# Substitutions in a minibinder against a bacterial zinc peptidase

The target is a bacterial zinc peptidase, or possibly one domain of it.

Target sequence: MMTTVKSVIEQHGSSAPVNIEQMIRDLGIELDKEAKLSPEISGQIEMLENDTYKISANGDHHYYRRRFTMAHELAHYILHRDLIGRGLDDNQMYRSTVAGNFYNPRVQPSHEIEANQLAADLLVPGKVLRKLWESGERNLEKLAKQFQVSKSAMEIRLKTLNLK

Starting minibinder, 75 residues: MKQEDKERFTAFARAYAKDPSSVSSEDKRFAKRLLYEDPEVSEEDIHELFSIAFKISNEEGANPAEFFAYLDDAQ

The predicted pose of the binder on its target:
């Protein structure tokens, strides 16, 4: 039985909070959610020698930020898999910086914009957020807590869906 | 990129977002070729197509991640 990316997303994307860790594991991607990384690196995705993948999120970051980092790297897996290489050569690693600067010189700004957009979609499914919003929940802090994302991330997501 | 290809991609993305069962395998092949396989489609055009897919999926209340995962699935 083959697990598809679409089926995994459908399974986990019907409720809040989204279990991003289990989503990653269901795809057969290794996860180090508390990695020891340089302070300027938020996370990375790399292809391993056995042609599987590993996502790492900087262990020094708060959990909500690490959740976004994990979703961001998974977004690269979904959208930009051809840009991910083996982890022994920095030009073949997909890394994200704390400041959002590119670490891999082959990654362009549009790829990061796309990954951030998809990460937000993965963590804050529009169908679930709309349902809560239309039922009357307008408290930004409560919404952010329910999806386990930052208040600023929730503000951006509301604007993206044209709710606020 | 030809305007007619952009219009065809846009119509496919909207149809998928409204009802994934309404789209054909031919439409899927076209969209996949345009995004990933056609050397004559510029990177600027590819970025524009991504933006269209995000915009349309969100307009229809669908999940853009499912659209991109659908395109990535084996034929």
């Amino acid at each position: 039985m083959m697990t598809t990316v679409k089926s995994v997303i459908e399974q986990h994307g019907s409720s809040a909070p989204v279990n991003i860790e289990q989503m990653i594991r269901d795809l057969g991607i290794e996860l180090d959610k508390e990695a020891k990384l340089s302070p300027e690196i938020s996370g990375q995705i790399e292809m391993l020698e056995n042609d599987t993948y590993k996502i790492s999120a900087n262990g020094d970051h708060h959990y909500y930020r690490r959740r976004f980092t994990m979703a961001h790297e998974l977004a690269h897996y979904i959208l930009h898999r051809d840009l991910i290489g083996r982890g022994l050569d920095d030009n073949q690693m997909y890394r994200s910086t704390v400041a959002g600067n590119f670490y891999n010189p082959r990654v362009q700004p549009s790829h990061e914009i796309e990954a951030n957009q998809l990460a937000a979609d993965l963590l804050v499914p529009g169908k679930v957020l709309r349902k809560l919003w239309e039922s009357g929940e307008r408290n930004l802090e409560k919404l952010a807590k329910q999806f386990q994302v930052s208040k600023s991330a929730m503000e951006i997501r509301l604007k993206t869906l044209n709710l606020k | 990129m030809k305007q007619e290809d952009k219009e065809r991609f846009t119509a496919f993305a909207r149809a998928y977002a409204k009802d994934p069962s309404s789209v054909s395998s031919e439409d899927k092949r076209f969209a996949k070729r345009l995004l990933y396989e056609d050397p004559e489609v510029s990177e600027e055009d590819i970025h524009e197509l991504f933006s269209i897919a995000f915009k349309i999926s969100n307009e229809e209340g669908a999940n853009p991640a499912e659209f991109f995962a659908y395109l990535d699935d084996a034929q």

The target site is mostly helical. It combines nonpolar side chains (Val5, Ile9, Ile78, Leu79, Leu118, Leu122 and Leu161) with acidic ones (Glu10, Glu114 and Asp121) and basic ones (Lys6, Arg81 and Arg157). The starting binder meets it mainly through its third and fourth helices.

All structures and binding outcomes here are computed rather than measured. Each candidate is built from, and compared with, the best design so far, called the template.

## Candidate 1: Glu43Asp

Glu43Asp, in binder helix 3, is predicted to be neutral. Glutamate only grazes the target's Gln108, and so does aspartate. Shortening a peripheral side chain while keeping its charge appears to matter little, and the template stays.

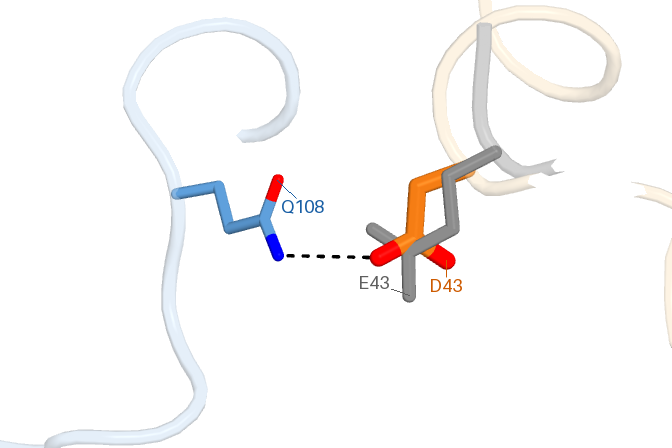
Glu43Asp beside target Gln108, with the old side chain in gray, the new one in orange and the target residue in blue. These views use one predicted model apiece and draw its polar contacts as dashes; only those that persist from model to model count as bonds in the text.

## Candidate 2: Ala65Asp/Phe68Tyr

The helix 4 pair Ala65Asp/Phe68Tyr underperforms in silico. In the template, Ala65 nestles among the target's Ile9, Leu118 and Leu122, while Phe68 rests on target Leu79. The candidate cannot be placed reliably, so its own contacts are unknown. Both substitutions bring polar groups toward nonpolar surface, and either could be costly.

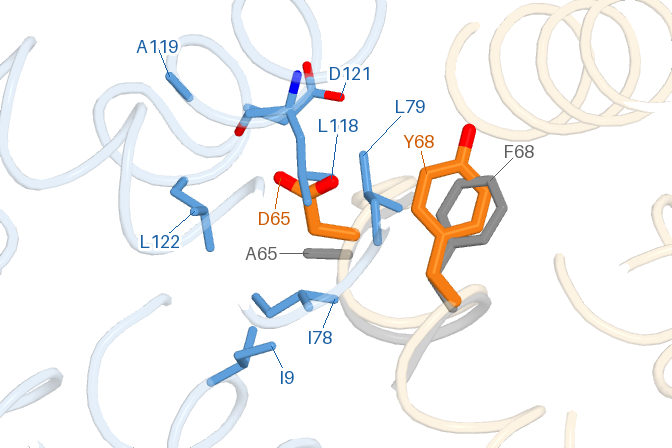
Ala65Asp/Phe68Tyr laid onto the template's pose, near target Ile9, Leu79, Leu118 and Leu122.

## Candidate 3: Phe54Leu/Pro64Tyr

With Phe54Leu/Pro64Tyr, the design is expected to be a weaker binder. Phe54 in binder helix 3 lies against target Gln117 and Leu118, and Pro64 at the start of helix 4 meets target Asp121. No dependable arrangement emerges for the candidate. Leucine may cover less surface than the aromatic ring, or tyrosine may crowd the space proline fits; the two effects cannot be separated.

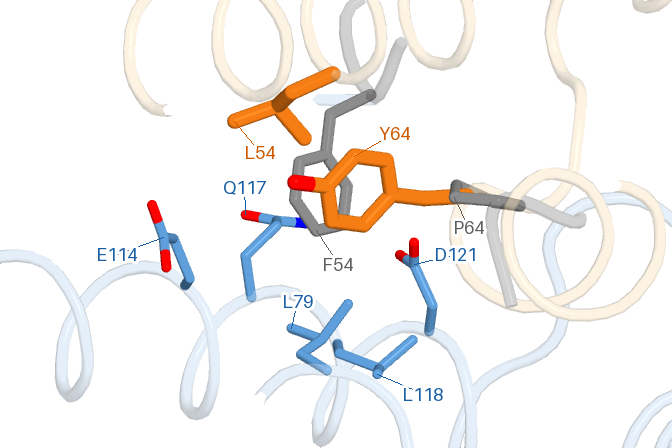
Phe54Leu/Pro64Tyr with target Gln117, Leu118 and Asp121.

## Candidate 4: His47Met

The calculation disfavors His47Met. This helix 3 histidine touches the target's Ser110 and Glu114 and forms a hydrogen bond with the latter. Methionine's side chain cannot donate that bond, which plausibly explains the loss, although the new complex is too uncertain to inspect.

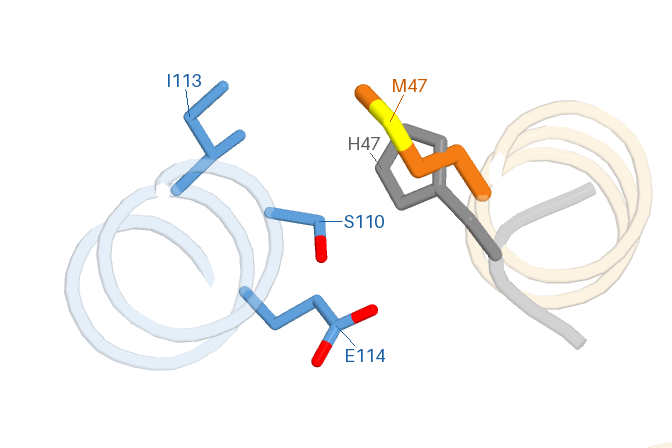
His47Met with target Ser110, Ile113 and Glu114.

## Candidate 5: Ala65Ser

Ala65Ser is predicted to be deleterious. Serine adds only a hydroxyl to the methyl group that sits among target Ile9, Leu118 and Leu122, yet the binder's placement becomes unreliable. A likely reason is that a hydroxyl gives up water on burial and gets no hydrogen bond from these side chains in return.

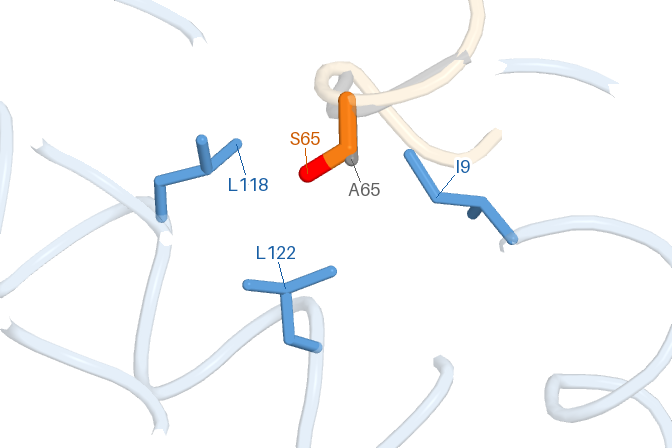
Ala65Ser overlaid on the template's pose, among target Ile9, Leu118 and Leu122.

## Candidate 6: Asn58Met

Asn58Met, late in binder helix 3, is expected to give a weaker binder. Asparagine hydrogen-bonds to the target's Arg157 and leans on its Leu161. Methionine could in principle keep the nonpolar contact but is a poor partner for arginine. That remains an inference, since the modelling does not settle where this candidate sits.

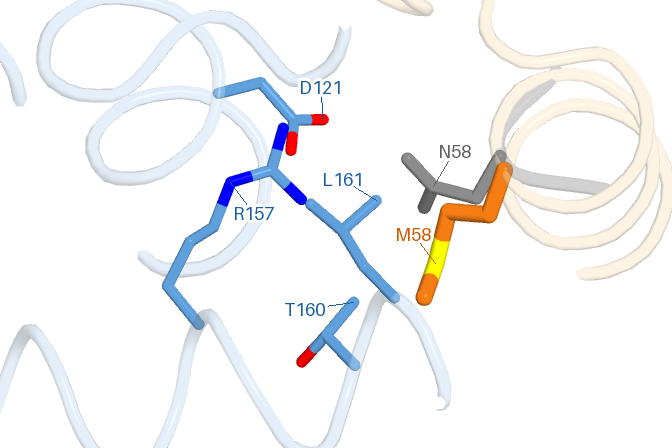
Asn58Met laid onto the template's pose, near target Arg157, Thr160 and Leu161.

## Candidate 7: Ala65Asp

Ala65Asp on its own is disfavored by the calculation. Its contacts cannot be read with confidence, but in the template's arrangement a carboxylate would replace the methyl facing target Ile9, Leu118 and Leu122, near the acidic Asp121. As with serine, polarity seems unwelcome here. This substitution could account for candidate 2, leaving the effect of Phe68Tyr unknown.

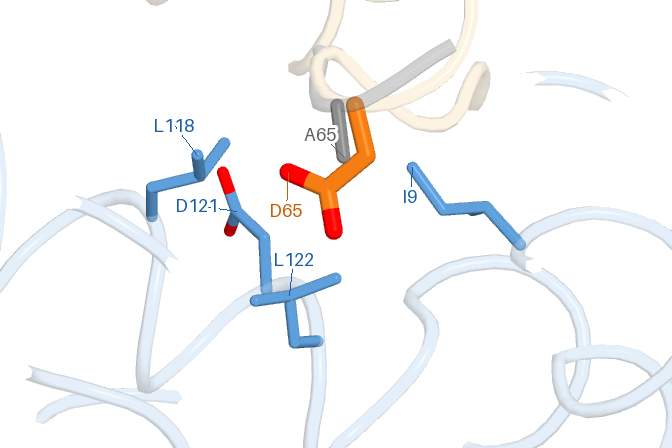
Ala65Asp superimposed on the template's pose, with target Ile9, Leu118, Asp121 and Leu122.

## Candidate 8: Tyr36Met/Pro64Arg

Tyr36Met/Pro64Arg underperforms the template in silico. Tyr36, in binder helix 2, only brushes target Leu79, while Pro64 rests against target Asp121. Arginine might seem a natural partner for that aspartate, but no trustworthy complex results. Losing a compact, rigid residue at the start of a helix may be the cost, though Tyr36Met could also contribute.

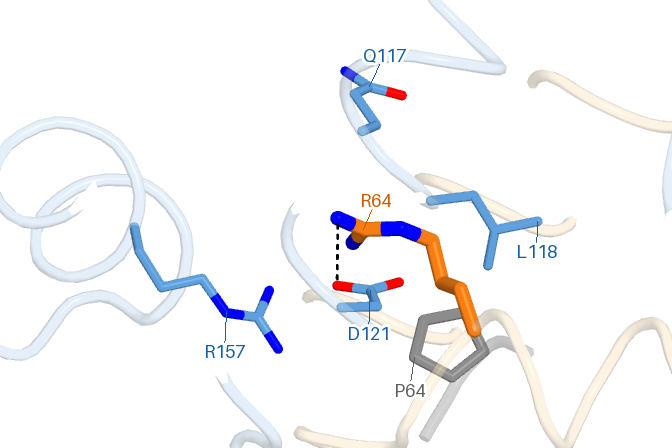
Pro64Arg with target Gln117, Leu118, Asp121 and Arg157.

## Candidate 9: Asn58Ile/Ala69Met

The combination Asn58Ile/Ala69Met is predicted to be deleterious. Isoleucine cannot reproduce the hydrogen bond from binder Asn58 to target Arg157, and methionine adds bulk where Ala69, in helix 4, fits against target Val5 and Lys6. With the candidate's position unresolved, either change could be responsible.

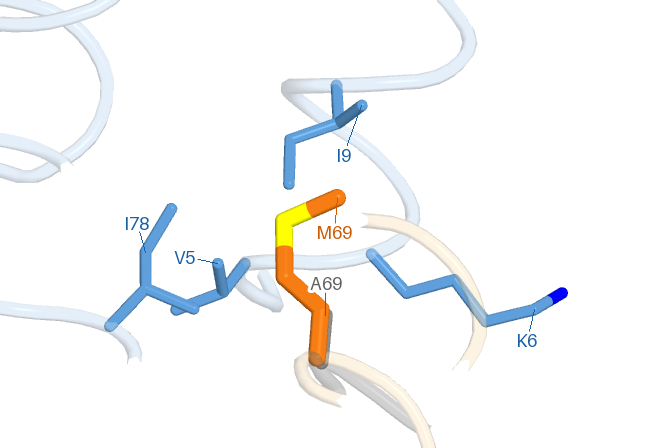
Ala69Met laid onto the template's pose, near target Val5, Lys6, Ile9 and Ile78.

## Candidate 10: Asn63Ser

Asn63Ser, in the loop before binder helix 4, is expected to make a far stronger binder. Asparagine only skims the target's Ile9 and Asp121, whereas serine hydrogen-bonds to Asp121. The backbone of binder Ala65 gains a hydrogen bond to the same aspartate. Backbone NH groups at the start of a helix are free to bind a carboxylate, and the shorter serine probably lets this one approach.

In this model, binder Ala65 loses contact with target Leu118, and binder Glu66 parts from the like-charged target Glu10. The candidate becomes the template.

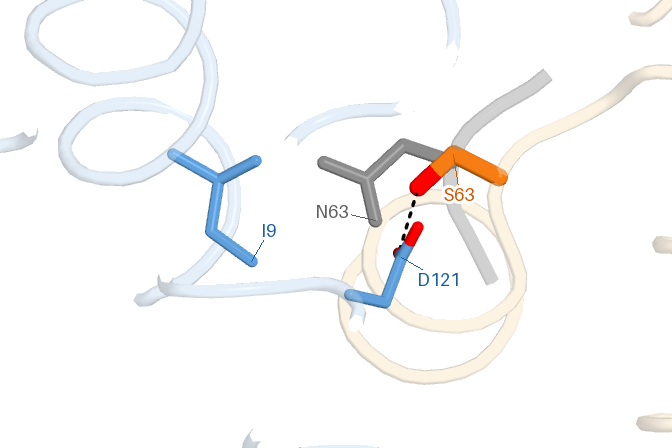
Asn63Ser with target Ile9 and Asp121.

## Candidate 11: Ile46Lys/Asp72Leu

Ile46Lys/Asp72Leu outperforms the new template in silico. In binder helix 4, Asp72 forms a salt bridge with target Arg81; leucine trades this for packing against Ile78 and Arg81, whose long side chain also offers nonpolar surface. In helix 3, Ile46 has no consistent target contact, and lysine only just reaches target Glu114.

Elsewhere, binder Tyr36 shifts its hydrogen bond from the backbone of target Leu79 to that of Ile78. Binder Glu43 settles against target Gln108 and hydrogen-bonds to His111, while binder Phe54 loses contact with target Glu114. Leu72 makes the more direct change at the interface, but neither substitution is tested alone. Both are carried forward.

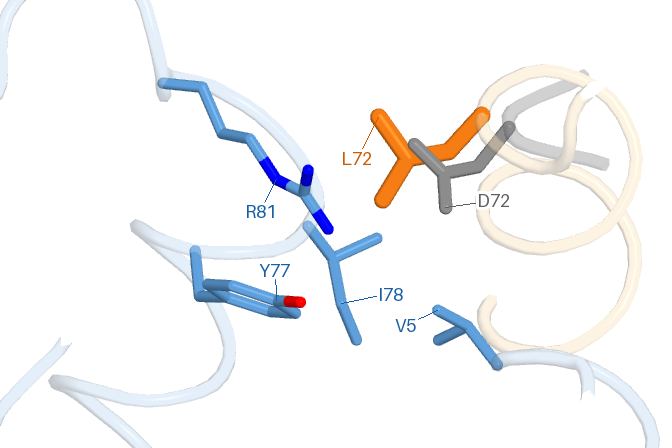
Asp72Leu with target Val5, Tyr77, Ile78 and Arg81.

## Candidate 12: Ala69Leu

The calculation strongly disfavors Ala69Leu. Alanine touches the target's Val5 and Lys6, while leucine reaches its Val5, Ile9, Leu27 and Ile78. Binder Phe68 also gains target Ile78, but binder Phe50, Asn58 and Ala65 lose target Gln117, Leu161 and Ile9, respectively. The larger side chain may act as a wedge, gaining local contacts at the expense of the wider fit.

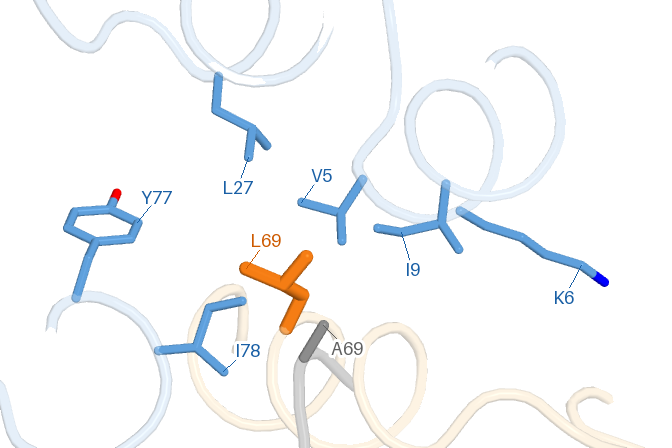
Ala69Leu with target Val5, Lys6, Ile9, Leu27 and Ile78.

## Candidate 13: Tyr36Ile

Tyr36Ile performs about as well as the template in silico. Tyrosine hydrogen-bonds to the backbone of target Ile78 and lies against Leu79, whereas isoleucine makes no lasting contact. Among other shifts, binder Leu72 moves from target Ile78 and Arg81 to Leu79, and binder Glu66 picks up target Lys6. The tyrosine's contacts seem dispensable, but the substitution is not kept.

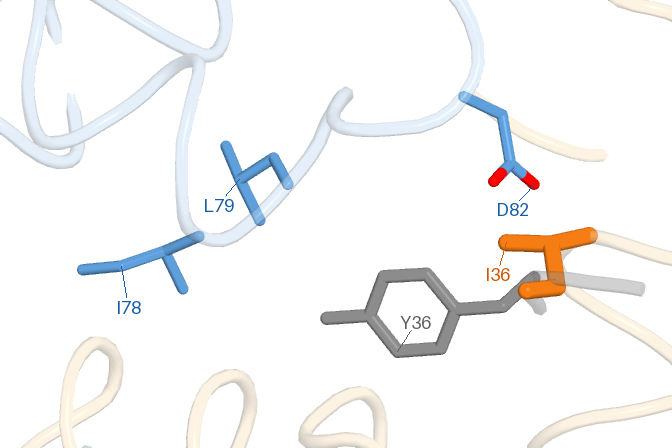
Tyr36Ile with target Ile78, Leu79 and Asp82.

## Candidate 14: Asn58Arg

Asn58Arg is predicted to be neutral, leaving the template unchanged. In this template, asparagine touches target Leu161 without its earlier bond to Arg157; arginine rests on target Thr160 instead. Binder Lys46 gains a salt bridge with target Asp82 and binder Pro64 reaches target Leu118, while binder Phe50 loses target Gln117. These changes may roughly cancel.

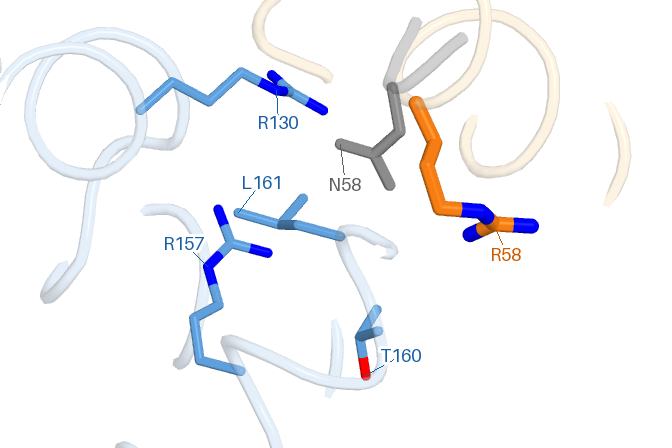
Asn58Arg with target Arg130, Arg157, Thr160 and Leu161.

## Candidate 15: Tyr70Asp

The calculation neither favors nor disfavors Tyr70Asp, in binder helix 4. Both side chains touch target Lys6, and aspartate adds a salt bridge to it. Binder Tyr16 and Glu66 also engage that lysine. The extra contacts do not explain the flat result, though exposed charge pairs often gain little over contact with water. The template keeps tyrosine.

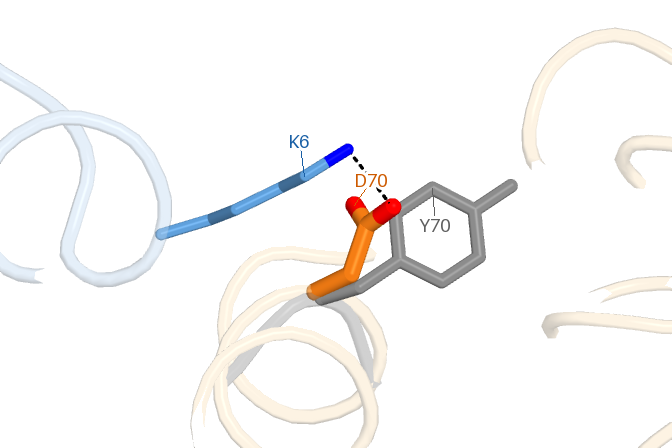
Tyr70Asp with target Lys6.

## Candidate 16: His47Leu/Glu66Lys

The His47Leu/Glu66Lys candidate is expected to be a much weaker binder. Leucine preserves histidine's packing against target Ser110 and Glu114 but loses the hydrogen bond to Glu114. Lysine replaces a glutamate uncomfortably close to target Glu10 and touches both Ile9 and Glu10. Binder Tyr36 also loses its bond to target Ile78, and binder Glu43 its contact with target Gln108. Since the charge reversal looks helpful, suspicion falls on position 47, as His47Met also suggests, but this pair cannot establish it.

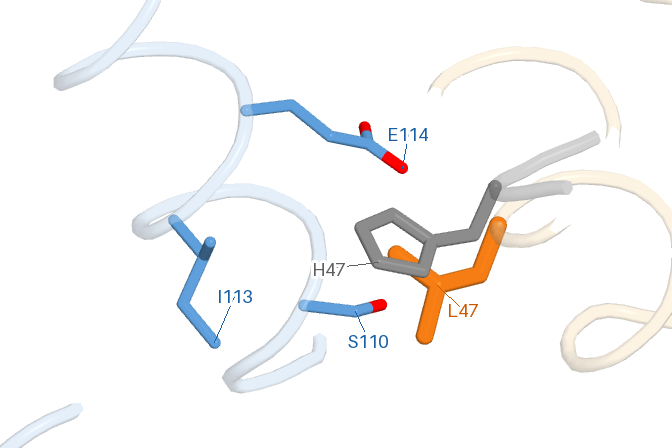
His47Leu with target Ser110, Ile113 and Glu114.

## Candidate 17: His47Gln/Ala69Tyr

His47Gln/Ala69Tyr underperforms by a wide margin in silico. Glutamine hydrogen-bonds to target Ser110 and abandons histidine's partner, Glu114. Tyrosine meets target Ile9 and Leu27 in place of Val5 and Lys6. Although binder Phe54 gains contact with target Asp121, the backbone bond from binder Ala65 to that residue disappears, and binder Tyr70 and Leu72 lose target Lys6 and Ile78, respectively. Both the lost Glu114 bond and the bulk at position 69 may contribute.

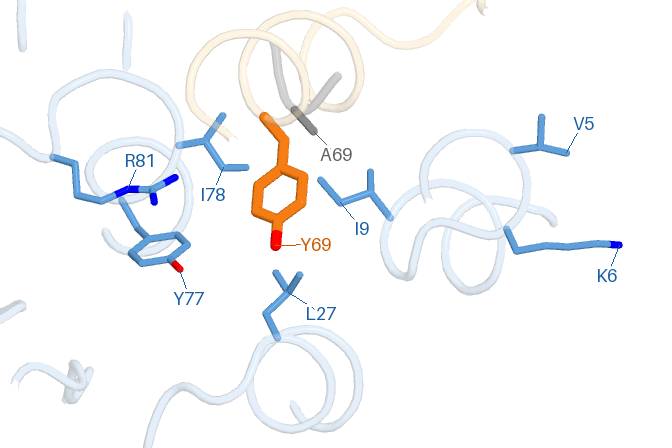
Ala69Tyr with target Val5, Lys6, Ile9, Leu27 and Ile78.

## The final design

The best design overall is candidate 11, carrying Ile46Lys/Asn63Ser/Asp72Leu. It is expected to be a far stronger binder than the start, and its interface is predicted with confidence.

Final sequence: MKQEDKERFTAFARAYAKDPSSVSSEDKRFAKRLLYEDPEVSEEDKHELFSIAFKISNEEGASPAEFFAYLLDAQ

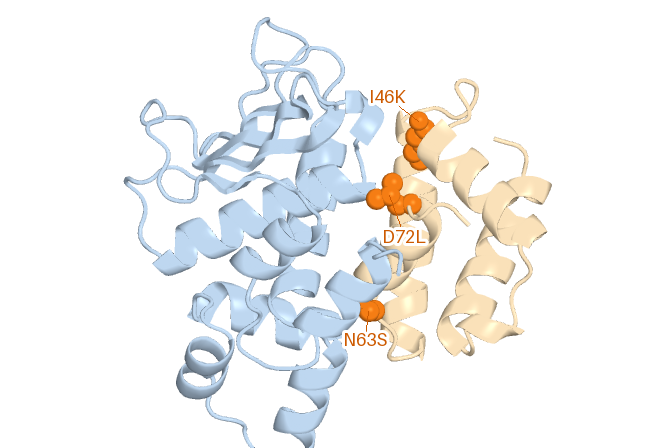
The final complex, with the target in pale blue, the binder in pale orange and the Ile46Lys/Asn63Ser/Asp72Leu side chains as orange spheres.

## What this target wants from a binder

The predictions favor a close nonpolar fit supported by hydrogen bonds to the target's Asp121 and Glu114. Serine at binder position 63 gives the clearest gain, engaging Asp121 together with the backbone of binder Ala65. Histidine is preferred at position 47, facing Glu114, as every candidate that replaces it fares worse.

Binder Phe50, Phe54 and Phe68 cover the surface around target Leu79 and Leu118, though none is varied alone. Leucine at position 72, against target Ile78 and Arg81, is favored in combination with lysine at 46. Elsewhere on helix 4, the predictions favor keeping the compact Pro64, Ala65 and Ala69.

They argue against polar groups at binder position 65, bulk at 69 and, on the starting template, nonpolar replacements at 58. Asp43, Ile36, Arg58 and Asp70 are each tolerated in the binder where tried, without improving it. An added salt bridge or a larger contact patch is therefore no guarantee of stronger predicted binding, and each substitution should be judged by its effect on the whole interface.